A minibinder against the transcriptional regulator Zrp

The starting design was a 90-residue minibinder that laid its second strand alongside a strand of the target and rested its second helix against a target helix. The target was the HTH-type transcriptional regulator Zrp from Zymomonas mobilis subsp. mobilis.

Target sequence: MIDYRDRHILSLLQANAEMPLAEIAERVALSVSACSRRVARLREEGYIKGTIALLDRKKINLPTTIFLLVKTGLHTGNYLEQFHAAVSAIPEIVEVHRLTGNFDYILKLALPNVEYYDVIYKQILKHVAFYDMSAYISMETVKISPALPTNYI

Starting binder: MDIEEIYEKFETRMRELASGRESLRLIMALRPAGTGQRRTTFVLGFDPNRGEQLDLALAALRMFLRMVVEHDATDYRISLDGEDDPAFFR

Predicted starting complex, target first:
Amino acid sequence: MIDYRDRHILSLLQANAEMPLAEIAERVALSVSACSRRVARLREEGYIKGTIALLDRKKINLPTTIFLLVKTGLHTGNYLEQFHAAVSAIPEIVEVHRLTGNFDYILKLALPNVEYYDVIYKQILKHVAFYDMSAYISMETVKISPALPTNYI
Amino acid sequence: MDIEEIYEKFETRMRELASGRESLRLIMALRPAGTGQRRTTFVLGFDPNRGEQLDLALAALRMFLRMVVEHDATDYRISLDGEDDPAFFR
Repeated sequence: MIDYRDRHILSLLQANAEMPLAEIAERVALSVSACSRRVARLREEGYIKGTIALLDRKKINLPTTIFLLVKTGLHTGNYLEQFHAAVSAIPEIVEVHRLTGNFDYILKLALPNVEYYDVIYKQILKHVAFYDMSAYISMETVKISPALPTNYI
Repeated sequence: MDIEEIYEKFETRMRELASGRESLRLIMALRPAGTGQRRTTFVLGFDPNRGEQLDLALAALRMFLRMVVEHDATDYRISLDGEDDPAFFR
């Protein structure tokens, strides 16, 4: 069972996964040993999937975000597997979600510039058919939060 | 097709509309030759008085015009704020 101290630990780790154990323990009012056991349990139980570095997109020359709404049309056989394989093979496509509604998928692209869209478009064309791709260029990023609220646990 | 002439026409129009407007909408769509489908559509809302947004819209327009040529598109459209160029509908 997850208690309020466990939730606080998760929040601290989402803010800084490199926070020293002693500091975590102090903030959640536990001994270092008790805090260590809780963190280990949270990892073992799968609440913490891992740790990754977040990069500055401007410094790595990928500042442009484009969202694609894709209408695939009616397809048979293994089309979905082919589409998933194609988009998985393109590293500039950083998110893919299957939707309900008028479009079947939304893709998020991280690109060097708007002109690079045609490169991605051509790569998708090589492997799968689709009816329509509507590209929405992100003019401004208002919010991105990799940290999640823990109060629903 | 004279890409530069079309580009300059829309750039001029964007700058004309800027006096009195803080939001324009550019919509561009094409279908590659030999595909009855595979349409790609760009929809941009931008403030023509903000240089970074105007530059992005112009970059998107230039990219689109190059795609029309590179894909031999016979069915393409460019619409700025509801004003289409009749020569672009085929």

Binder residues R39, T41 and V43 made backbone hydrogen bonds along Zrp Y131, M133 and A135. From the binder's helix, M63, M67 and H71 covered the stretch from Zrp V114 to K122, while Q53 and L56 met Zrp M139. All structures were predicted, and every outcome came from comparing computed interface scores, with nothing measured.

Each variant was built on the baseline, meaning the best design up to that point. Residues belong to the binder unless marked as Zrp's.

1. P32D with A87I left the modelled interaction about the same. The loop proline had rested on Zrp Y121, whereas aspartate only grazed Zrp L125, and position 87 stayed off the interface. R38 lost its hydrogen bond to Zrp Y121, but F46 reached Zrp M139, which may have offset the losses.

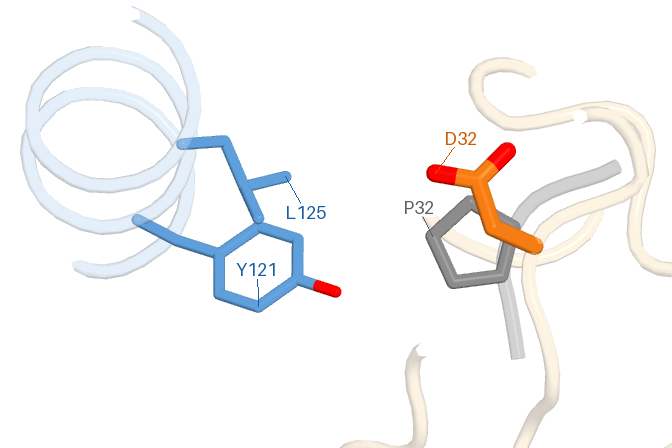
P32D beside Zrp Y121 and L125, with the old side chain in gray, the new one in orange and target residues in blue. Each close-up shows one of several predicted models, with close polar atoms joined by dashes; the description keeps to bonds found in a majority of the models.

2. L56I came out level in the prediction. Both leucine and isoleucine lay against Zrp M139, suggesting that this hydrophobic contact tolerated either branching pattern.

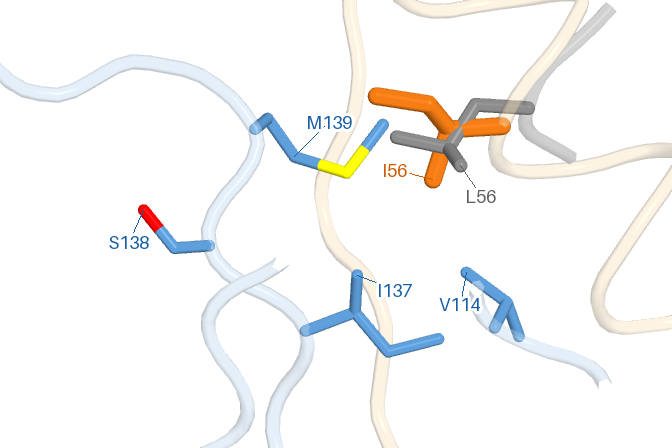
L56I with Zrp V114, I137, S138 and M139.

3. T40Q, R50D, H71Y and R77S together were comparable to the baseline by the score. On the pairing strand, the longer glutamine kept threonine's hydrogen bond to Zrp Y117 and traded the one to the backbone of Zrp M133 for one to Zrp Y121. Y71 bonded to Zrp D118 as histidine had, and positions 50 and 77 made no lasting contact.

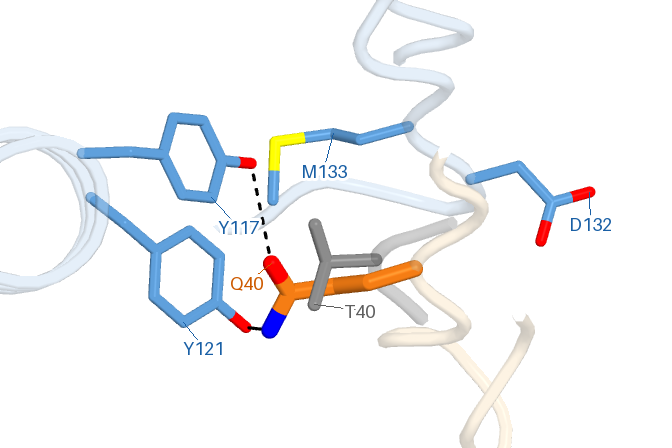
T40Q with Zrp Y117, Y121, D132 and M133.

4. G36R with T40Q made no appreciable difference to the prediction. The glutamine amide again bonded to Zrp Y117 and Y121, while the new loop arginine found no stable partner. P32 and R38 lost contacts with Zrp Y121, so that tyrosine seemed mainly to have changed partners.

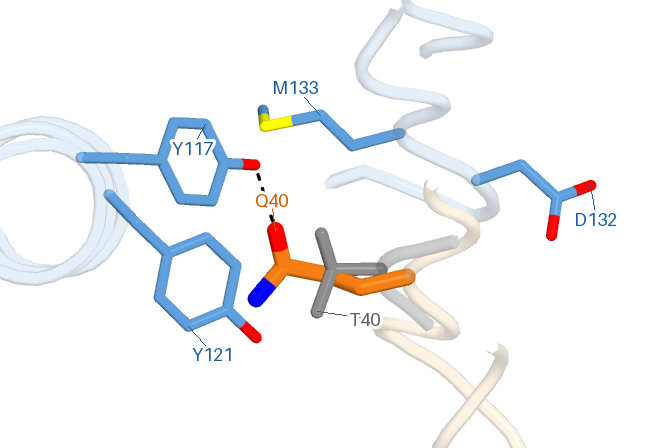
T40Q among Zrp Y117, Y121, D132 and M133.

5. Q37M, R39W, T40Y and H71I roughly tied with the baseline by the score. M37 spread over Zrp L125, F130, Y131 and M133, and Y40 kept a hydrogen bond to Zrp Y117. However, W39 gave up arginine's backbone pairing and its salt bridge to Zrp D132, and I71 lost hold of the target helix. The added hydrophobic contact and a new bridge from R38 to Zrp D132 may have compensated.

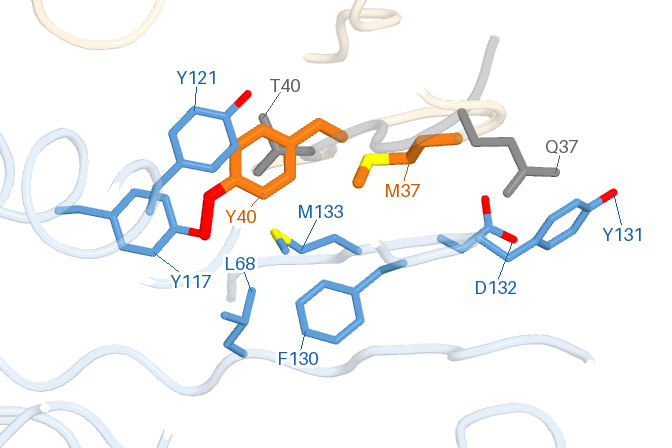
T40Y and Q37M with nearby Zrp residues, including Y117, Y121, F130, Y131 and M133.

6. With L56D, the modelled interaction held steady. The short, charged aspartate only brushed Zrp V114 and M139, where leucine had sat against the methionine. That hydrophobic contact was apparently dispensable in this design.

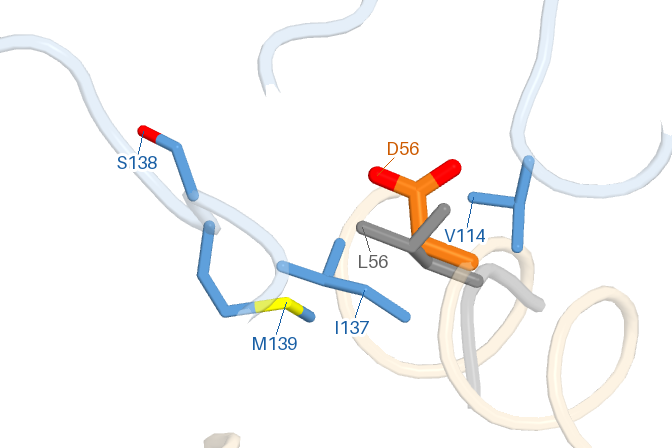
L56D with Zrp V114, I137, S138 and M139.

7. I3P with G36R came out neither ahead nor behind in the prediction. Position 3, in the first helix, had no regular contact before or after. R36 reached Zrp Y131 only lightly, and Q37 lost its contact with that ring.

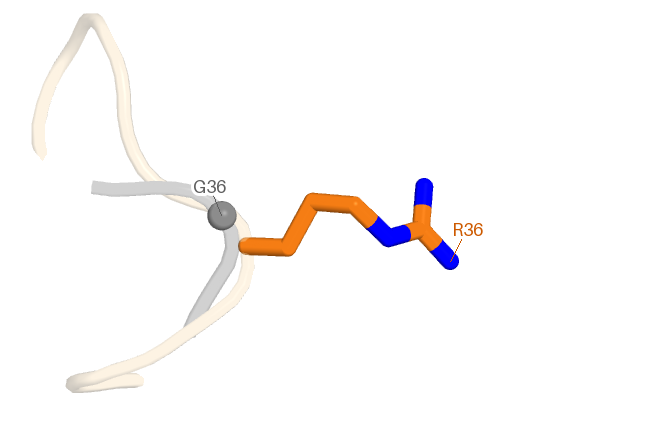
G36R, with no target residue near enough to draw.

8. T40N with V43I was on a par by the score, so the starting design remained the baseline. Asparagine kept the hydrogen bond to Zrp Y117 but not threonine's contacts with Zrp Y121 and M133. Isoleucine, beta-branched like valine and well suited to a strand, preserved the backbone pairing with Zrp A135 and the contact with Zrp Y136.

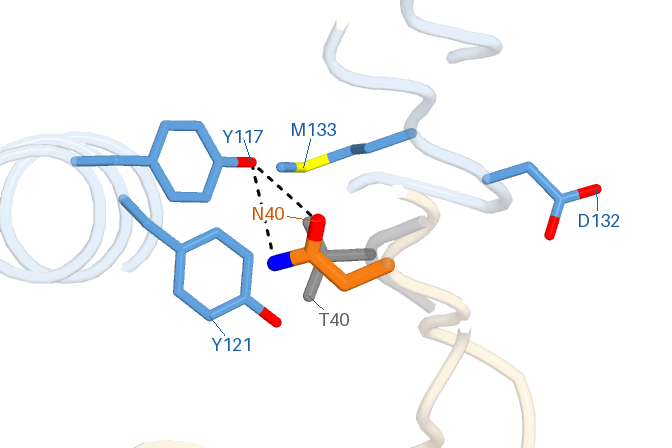
T40N with Zrp Y117, Y121, D132 and M133.

9. G36R, T40Q, L56I and H71Y came out ahead in the prediction, and all four entered the baseline. Q40 bonded to Zrp Y117 and Y121, where threonine had bonded to only the first of these tyrosines. Y71 kept the hydrogen bond to Zrp D118, I56 stayed on Zrp M139, and R36 skimmed Zrp Y131. Each mutation had already appeared in a neutral variant, so the gain probably depended on a combination of them.

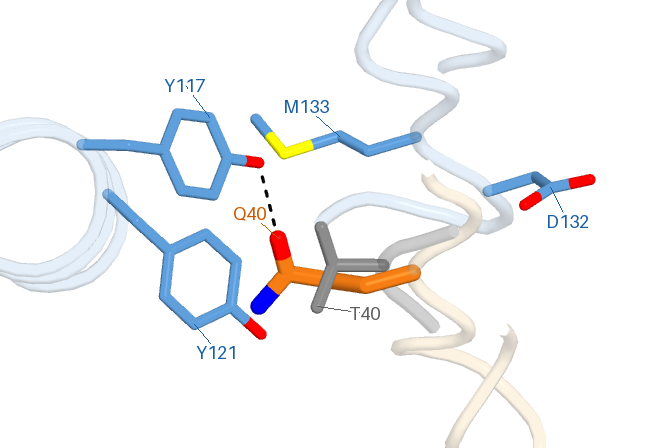
T40Q next to Zrp Y117, Y121, D132 and M133.

10. With E22R and D75S, the modelled interaction got stronger, and both were carried forward. Neither position, on the first and third strands respectively, held a contact with Zrp before or after. Elsewhere, R36 gained hydrogen bonds to the backbone of Zrp L125 and F130. The pair made the binder more positive and may have acted indirectly, but their own contacts did not explain the gain.

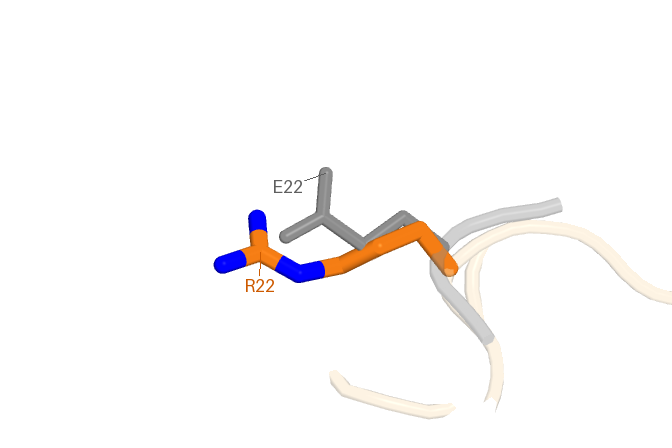
E22R, with no target residue within drawing range.

11. The reversion Y71H was about equal by the score, and the baseline kept tyrosine. Either ring hydrogen-bonded to Zrp D118 and lay against Zrp Y121 and K122, suggesting that both polar aromatics could do the same job.

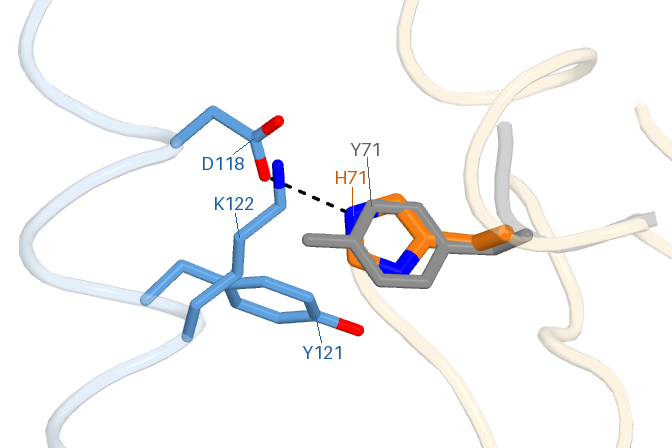
Y71H with Zrp D118, Y121 and K122.

12. L30P was superior by the score and joined the baseline. Leucine had made no lasting contact, and proline only grazed Zrp Y121. Meanwhile P32 gained contact with Zrp L125, R38 formed a salt bridge with Zrp D132, and L44 reached Zrp M139, although R36 lost its recently gained hydrogen bonds. Proline restricts the backbone, so it plausibly helped by shaping the loop that led into the pairing strand.

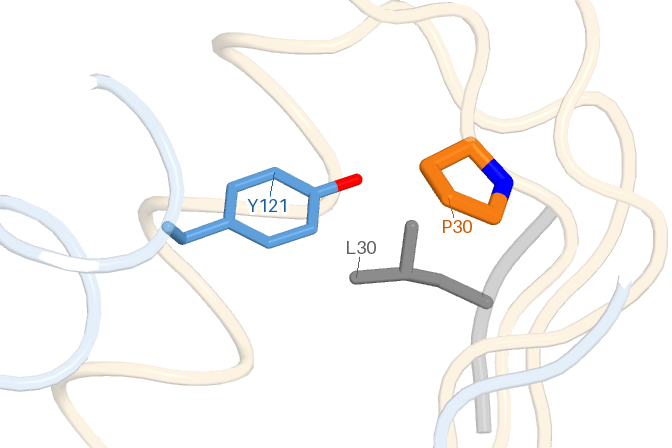
L30P near Zrp Y121, with the old binder laid onto the new pose.

13. I3R, P32D, R50D and I56L came out far behind in the prediction. P32 had rested on Zrp Y121 and L125, but aspartate held neither, and Q37 lost its contacts with Zrp Y121 and M133. L56 still met Zrp M139, and positions 3 and 50 stayed off the interface. A disturbed loop was a likely contributor, though the four mutations were not separated.

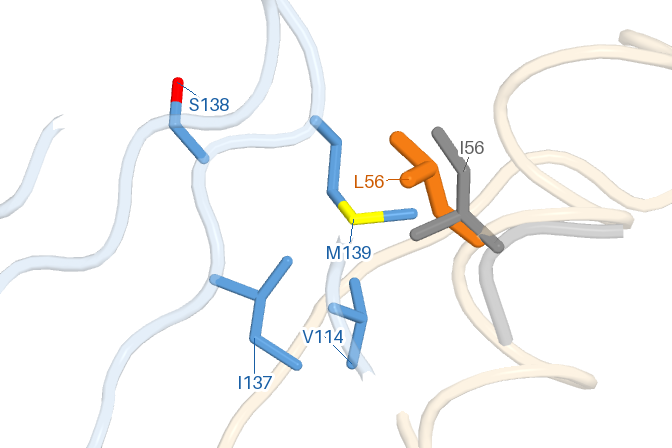
I56L with Zrp V114, I137, S138 and M139.

14. K9R, A29V, P32D and N49A made the modelled interaction weaker. Again D32 lacked proline's contacts, and Q37 let go of Zrp Y121 and M133. The other three positions had no stable contact in either form, although they could have acted through the binder's fold.

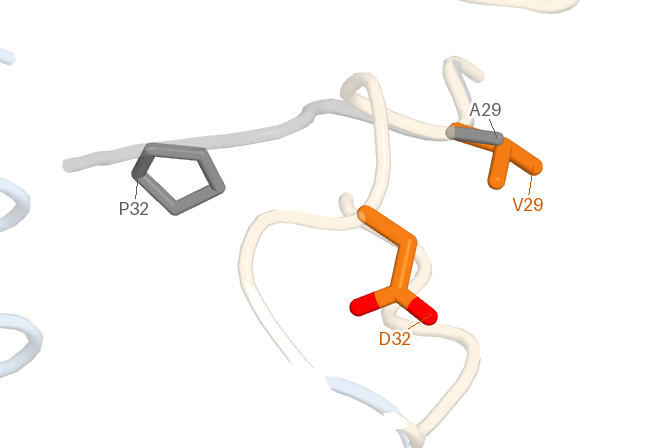
P32D and A29V, with the old binder laid onto the new pose and no target residue close enough to draw.

15. P32D with Y76L was inferior by the score. Position 32 lost Zrp Y121 and L125, and V43 lost its backbone bond to Zrp I137, while position 76 on the third strand remained out of contact. P32D was common to variants 13 to 15 but had been tolerated in variant 1. The proline may have mattered more once it also reached Zrp L125, though P32D was never tested alone.

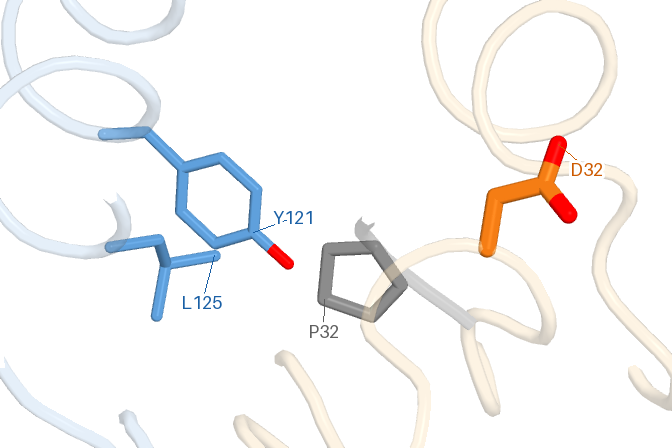
P32D with Zrp Y121 and L125.

16. R39Q fell behind in the prediction and was not kept. Glutamine maintained backbone pairing but, being neutral, could not replace arginine's salt bridge to Zrp D132. Contacts from P32 to Zrp L125 and from L44 to Zrp M139 also disappeared. The charge probably helped in this baseline, although variant 5 had absorbed its loss amid other changes.

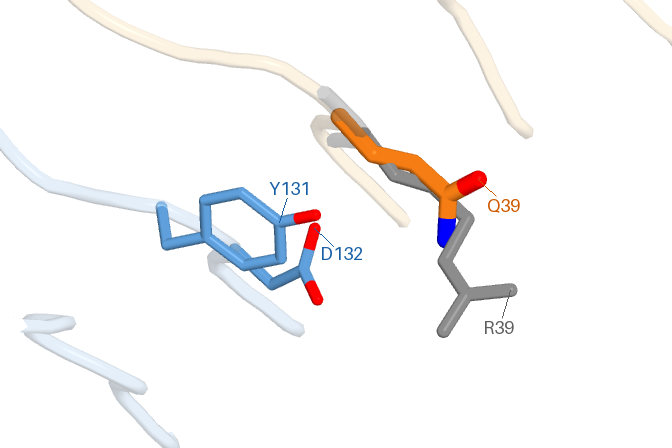
R39Q with Zrp Y131 and D132.

The best design overall was variant 12, which carried E22R, L30P, G36R, T40Q, L56I, H71Y and D75S. It came out far ahead of the starting design in the prediction, and its interface was modelled with moderate confidence.

Final binder: MDIEEIYEKFETRMRELASGRRSLRLIMAPRPAGTRQRRQTFVLGFDPNRGEQLDIALAALRMFLRMVVEYDATSYRISLDGEDDPAFFR

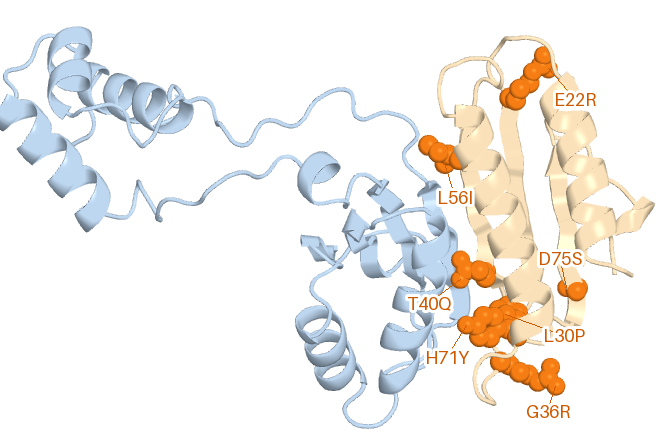
The final complex, with Zrp in pale blue, the binder in pale orange and side chains that differ from the start as orange spheres.

The predictions favored a binder whose residues 38 to 43 paired by their backbone with the Zrp strand from Y131 to I137. Along that stretch, the preferred design had arginines at 38 and 39 facing Zrp D132, a hydrogen-bonding side chain at 40 and an aromatic at 42 against Zrp Y117, and a beta-branched residue at 43 on Zrp Y136. Methionines at 63 and 67, never varied, covered the target helix, with tyrosine or histidine at 71 bonding to Zrp D118. Hydrophobic residues at 44 and 56 met Zrp M139, though 56 was tolerant.

Around this core, the predictions favored proline at 30, a retained proline at 32 against Zrp Y121 and L125, and the E22R and D75S pair away from the interface. With that loop in place, they argued against replacing R39 with neutral glutamine and, on the evidence of combined mutations only, against aspartate at 32.